# Side-chain edits in a minibinder against nucleoid-associated protein CLDAP_17890

The target, bacterial nucleoid-associated protein CLDAP_17890: MMSKKQRGFGGRGGFGGGMPNMNSILSQVQKLQEEMEKTQAALAAEEITVSAGGGAVTLVITGAREFKSLTIKPEVVDPDDVEMLQDLLLAAMNDALAQVKKLEEERLGGLTGGLGLPPGLF

The starting binder, 74 residues long: SKVRRATAKAVRRLRRETGISRREERRIAKALQELIEALLRENGVPLDDSSDDLNEVASYLVDVLKSIVLILLR

Structure prediction before any mutation:
Amino acid sequence: MMSKKQRGFGGRGGFGGGMPNMNSILSQVQKLQEEMEKTQAALAAEEITVSAGGGAVTLVITGAREFKSLTIKPEVVDPDDVEMLQDLLLAAMNDALAQVKKLEEERLGGLTGGLGLPPGLF
Amino acid sequence: SKVRRATAKAVRRLRRETGISRREERRIAKALQELIEALLRENGVPLDDSSDDLNEVASYLVDVLKSIVLILLR
């Protein structure tokens, strides 16, 4: 609805009517919210591959922290040394979570940086 | 100022909803105040504009930040 006091210049800047410049700010911020939602969806779907033990253990994880696959080379499956396999799995899982965290910081940190927010808040 | 009050109110809600510290709350509030003041200046809106409009802008910005904060804090 346009105010009857609007005179084609569209503001309260001495002519009456609504405040189109504030509406422009609100529109820009709403568009930013939409861009954020798209970034979060793309991040959640992105896959990261990590390995431990020179490729003895390989994991695929998504940005939503969903593990998609695990591959273990048969030569590291030794019933007399289960502790080595456990260590390789832990290393790969912790590296996968760290890489997802780094990916989040890169993708979402860029958005907060574009807003002028100080680094290191997260 | 009206911008400072609007940002402080919105960022207090952000802290309630995300659990950021009081130090983080203060740093984010200062950054958002500067951002909103820049947006007002860029769009020719006076800094002493209606506090209802300023609260709405600050609230939308906090909603964007909430999504980011919740992901980055986990």

The site is largely hydrophobic, spanning a target helix from N21 to Q40, another around E104 to L115, and the target's tail from L117 to F122. The binder meets it mainly with helices 2 and 3. All structures and outcomes here are model predictions, not laboratory measurements.

Each candidate is one edit of the parent sequence, the best design so far. Residues belong to the binder unless marked as the target's.

1. E24→R, in helix 2, is predicted to bind better and is carried forward. The glutamate only grazes target L121, whereas arginine hydrogen-bonds to that residue's backbone and rests against target F122. Its long chain and hydrogen-bond donors probably suit a tail that offers both carbonyls and nonpolar surface.

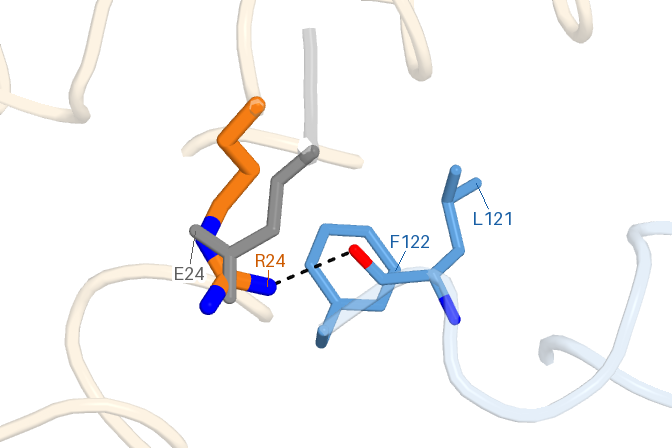
E24→R, with the old side chain in gray, the new one in orange, and target L121 and F122 in blue. Here and below, any dashes link polar atoms that lie close in one sampled model; the discussion ignores those that don't recur across predictions.

2. With V64→E, in helix 3, predicted binding is worse. Valine sits against target L32, Q33 and M36. Glutamate trades that packing for hydrogen bonds to target Q33, and the binder shifts. Those bonds apparently do not repay the cost of placing a charge beside hydrophobic residues.

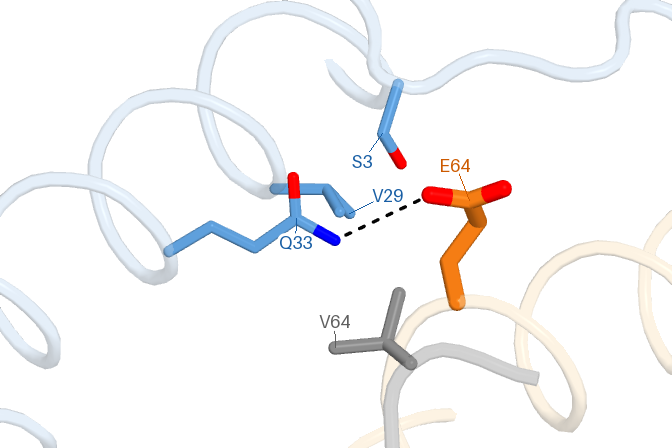
V64→E near target V29 and Q33, with the old binder laid onto the new pose.

3. I68→S, one turn along, is predicted to bind far worse. Isoleucine bridges target M36, T112 and F122, while serine reaches only the methionine, and the binder changes position. A small polar group seems unable to fill the space where the target's helices and tail meet.

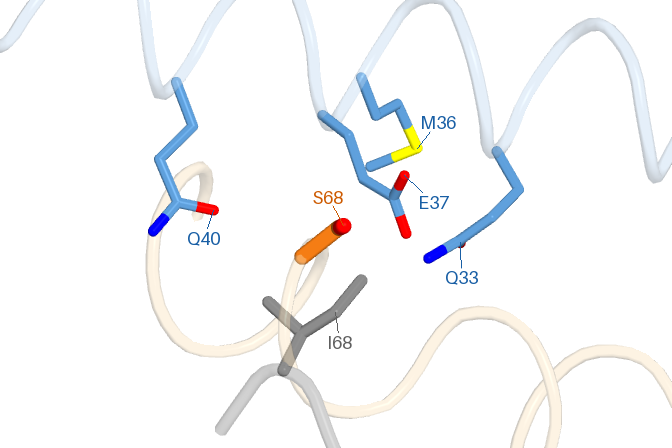
I68→S near target Q33, M36 and Q40, with the old binder superimposed on the new pose.

4. The prediction for I71→L, late in helix 3, is worse binding. Isoleucine touches target Q40, E104 and L108, and leucine keeps only the last of these. Because the two side chains are the same size, the position of the branch is the likely cause.

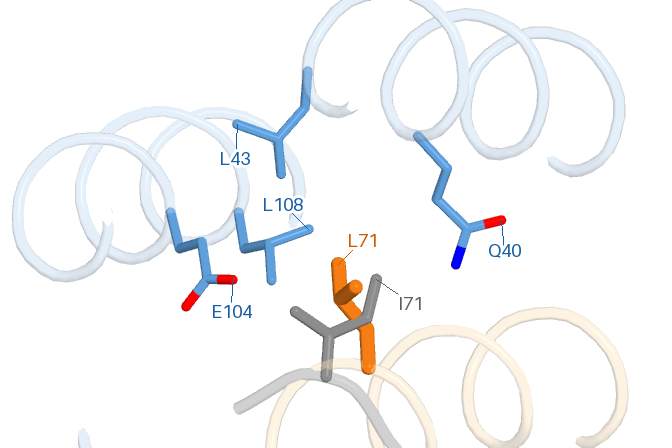
I71→L among target Q40, L43, E104 and L108.

5. V64→T is also expected to bind worse. Threonine resembles valine in shape, yet it keeps only target M36, losing target L32 and Q33. A new hydrogen bond from S67 to target Q40 does not compensate. Together with the glutamate result, this suggests that position 64 prefers a nonpolar side chain.

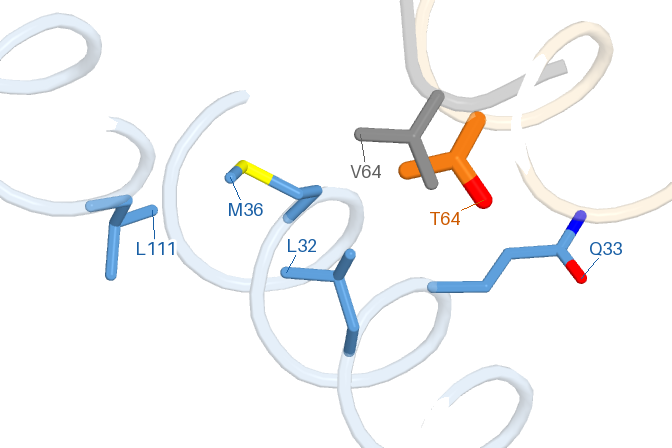
V64→T beside target L32, Q33 and M36.

6. For V45→R, in the loop between helices 2 and 3, predicted binding is far worse. Valine lies against target N21 and M22. Arginine retains only the methionine, and V64 loses target L32. These modest losses do not fully explain the drop, though bulk and charge may both fit poorly here.

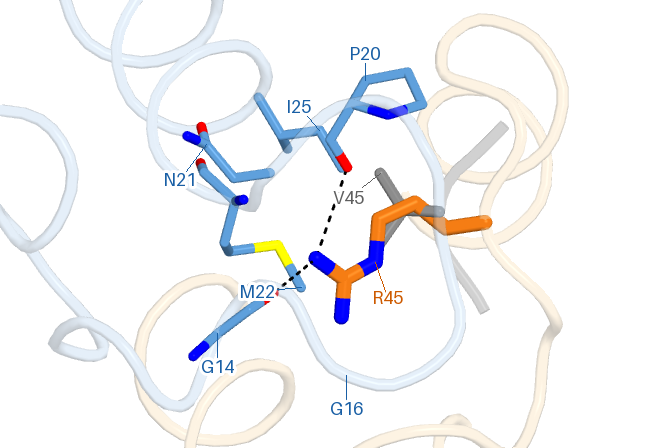
V45→R near target N21, M22 and I25.

7. I28→L, in helix 2, is modelled as binding worse. Both side chains touch target L121 and F122, and R24 even gains a hydrogen bond to the backbone of target F122. The contacts do not account for this outcome.

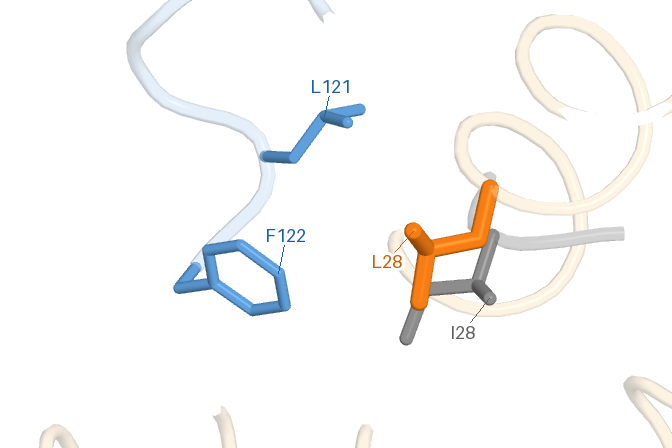
I28→L against target L121 and F122.

8. Y60→R, in helix 3, is predicted to bind far better and joins R24 in the parent sequence. Tyrosine lies along target V29, Q30 and Q33, with a hydrogen bond to target Q30. Arginine keeps that bond and much of the packing, and adds a hydrogen bond to target Q33. Elsewhere, L72 picks up target F122. Arginine plausibly fits because its stem covers the valine while its tip engages both glutamines.

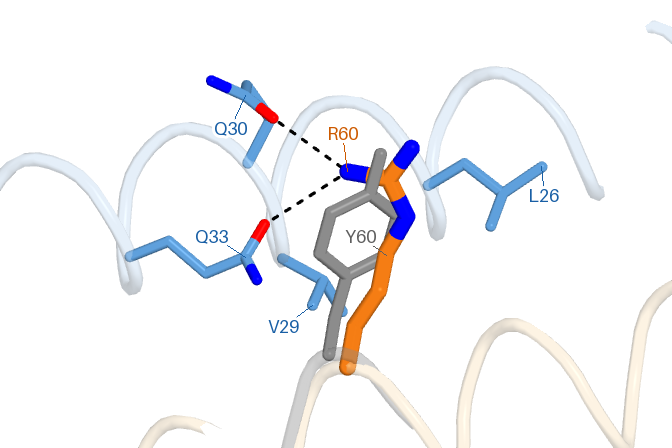
Y60→R alongside target V29, Q30 and Q33.

9. A31→M, in helix 2, gives worse predicted binding. Alanine contacts target P118 and L121, whereas methionine contacts target L117 and P118. R27 loses its hydrogen bond to the backbone of target G120, and I28 and L72 both lose target F122. The longer side chain may disturb how the tail lies on the binder.

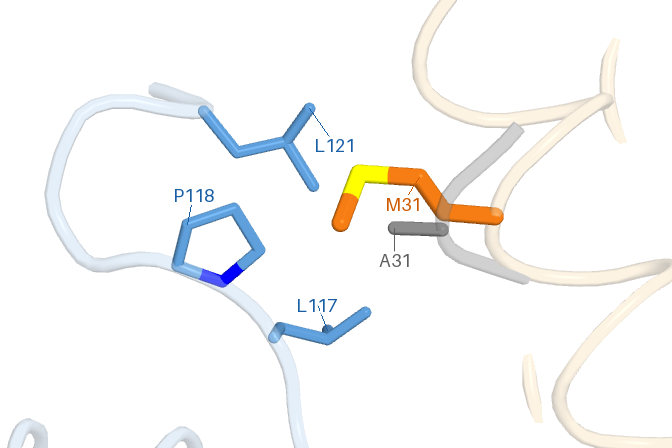
A31→M next to target L117, P118 and L121.

10. The loop edit G44→Y leaves predicted binding about the same and is not kept. Glycine only brushes target N21. Tyrosine reaches target G18, but the backbone hydrogen bond between N43 and target N21 disappears, so gain and loss may cancel.

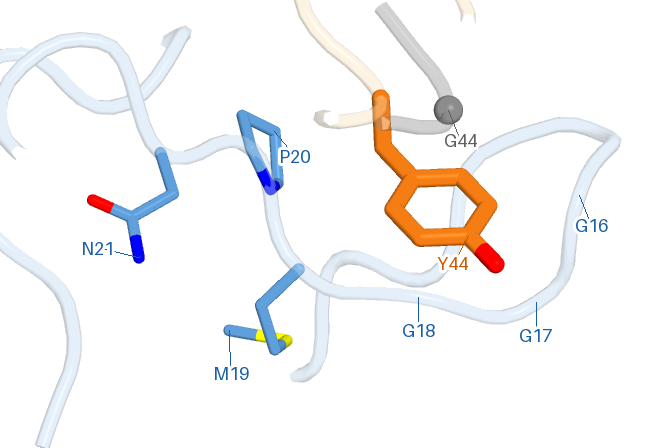
G44→Y by the target stretch from G16 to N21.

11. With I68→W, the candidate is expected to bind far worse. Tryptophan keeps isoleucine's contacts with target M36, T112 and F122 and adds target L108. However, R60 loses its hydrogen bond to target Q33, and S67 parts from target M36. Set beside the serine result, this suggests a space that can be overfilled as well as underfilled.

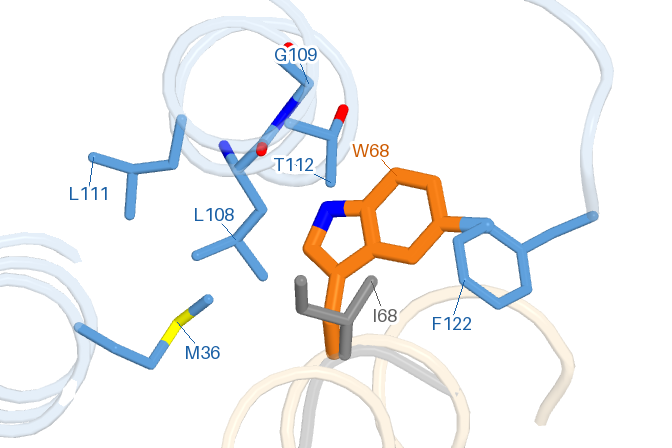
I68→W among target M36, L108, T112 and F122.

12. L73→W, at the end of helix 3, is predicted to bind worse. Like leucine, tryptophan touches target F122, and it adds a hydrogen bond to that residue's backbone. Meanwhile R24 loses its contact with the same phenylalanine, so the new ring may displace a more useful interaction.

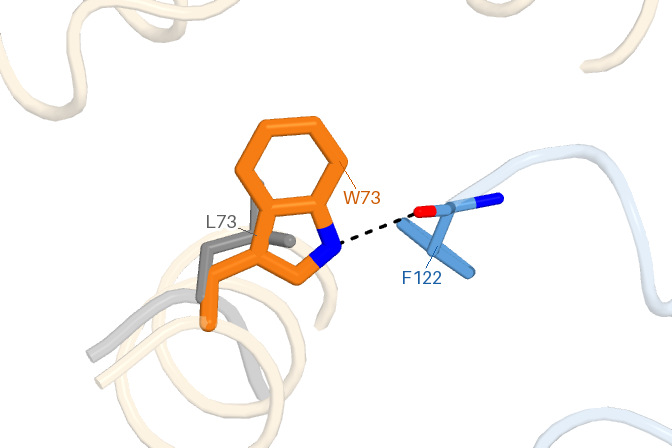
L73→W beside target F122.

13. Predicted binding hardly changes with D53→F, in helix 3, and the parent sequence stays. Aspartate touches target M22, while phenylalanine also covers target I25 and L26. But L39 loses target I25, V57 loses target L26, and R60 loses its hydrogen bond to target Q33. The ring seems mostly to redistribute contacts.

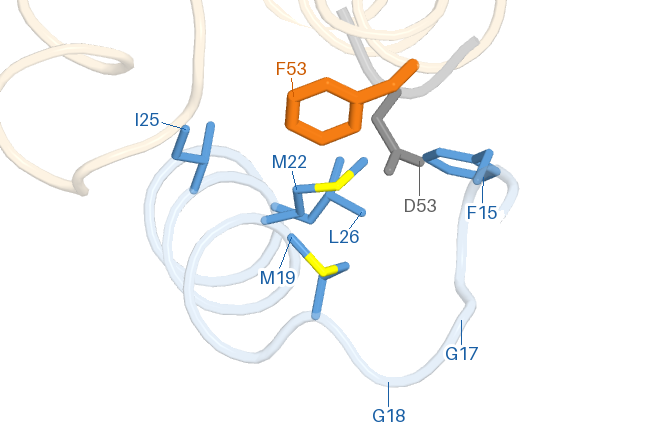
D53→F near target M22, I25 and L26.

14. L65→F, in helix 3, is predicted to bind better and enters the parent sequence. Leucine scarcely reaches target L117 and F122, while phenylalanine settles against both. R24 also gains a hydrogen bond to the backbone of target G120. The ring probably fills a hydrophobic gap, outweighing the contacts lost between A31 and target P118 and between L72 and target E104.

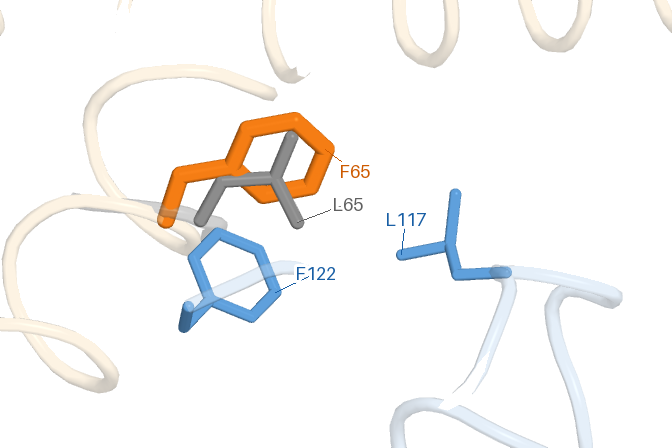
L65→F with target L117 and F122.

15. N43→W, at the end of helix 2, makes predicted binding far worse. Asparagine touches target I25 and hydrogen-bonds to target N21, S24 and Q28. Tryptophan lies against target I25, Q28 and V29, but of those bonds it keeps only the one to the glutamine. The binder shifts, and R24 and R27 both lose their bonds to target G120. The small polar network likely helps hold the binder in register.

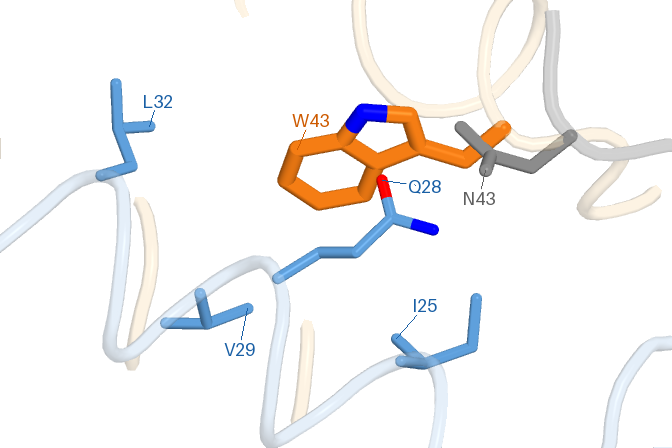
N43→W near target I25, Q28 and V29, with the old binder overlaid on the new pose.

16. L40→Y, in helix 2, is predicted to bind about as well as the parent sequence and is not carried forward. Tyrosine keeps leucine's contact with target I25 and adds target M22. In exchange, D49, E56 and V57 lose target M22, L26 and I25 respectively, which looks like an even trade.

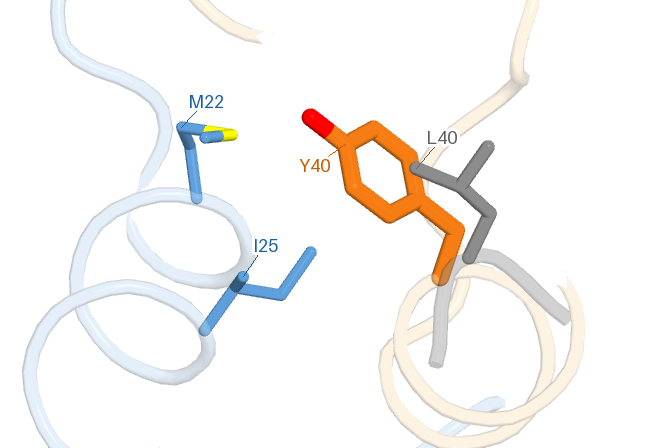
L40→Y beside target M22 and I25.

The best design overall is candidate 14, which carries E24→R, Y60→R and L65→F and is predicted to bind far better than the starting binder.

Its sequence: SKVRRATAKAVRRLRRETGISRRRERRIAKALQELIEALLRENGVPLDDSSDDLNEVASRLVDVFKSIVLILLR

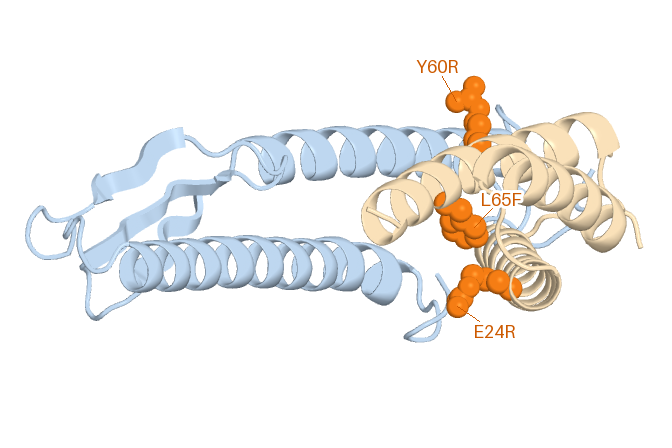
The final complex, with the target in pale blue, the binder in pale orange, and the side chains from E24→R, Y60→R and L65→F as orange spheres.

Against this target, the predictions favor a closely fitted hydrophobic face on helix 3. Valine at 64 and isoleucine at 68 and 71 meet the target's helices, while phenylalanine at 65 reaches target L117 and F122. Along the target's tail, they also favor isoleucine at 28 and a small alanine at 31, and near target N21 and M22 they favor valine at 45.

Around this core, the predictions favor polar side chains with specific partners: arginine at 24 for the tail's backbone, arginine at 60 for target Q30 and Q33, and asparagine at 43 for target S24 and Q28.

They disfavor polar replacements at 64 and 68, arginine at 45, leucine at 28 or 71, and added bulk at 31, 43, 68 or 73. The aromatic rings tried at 40, 44 and 53 bring no clear predicted gain, so each new contact is best weighed against those it displaces.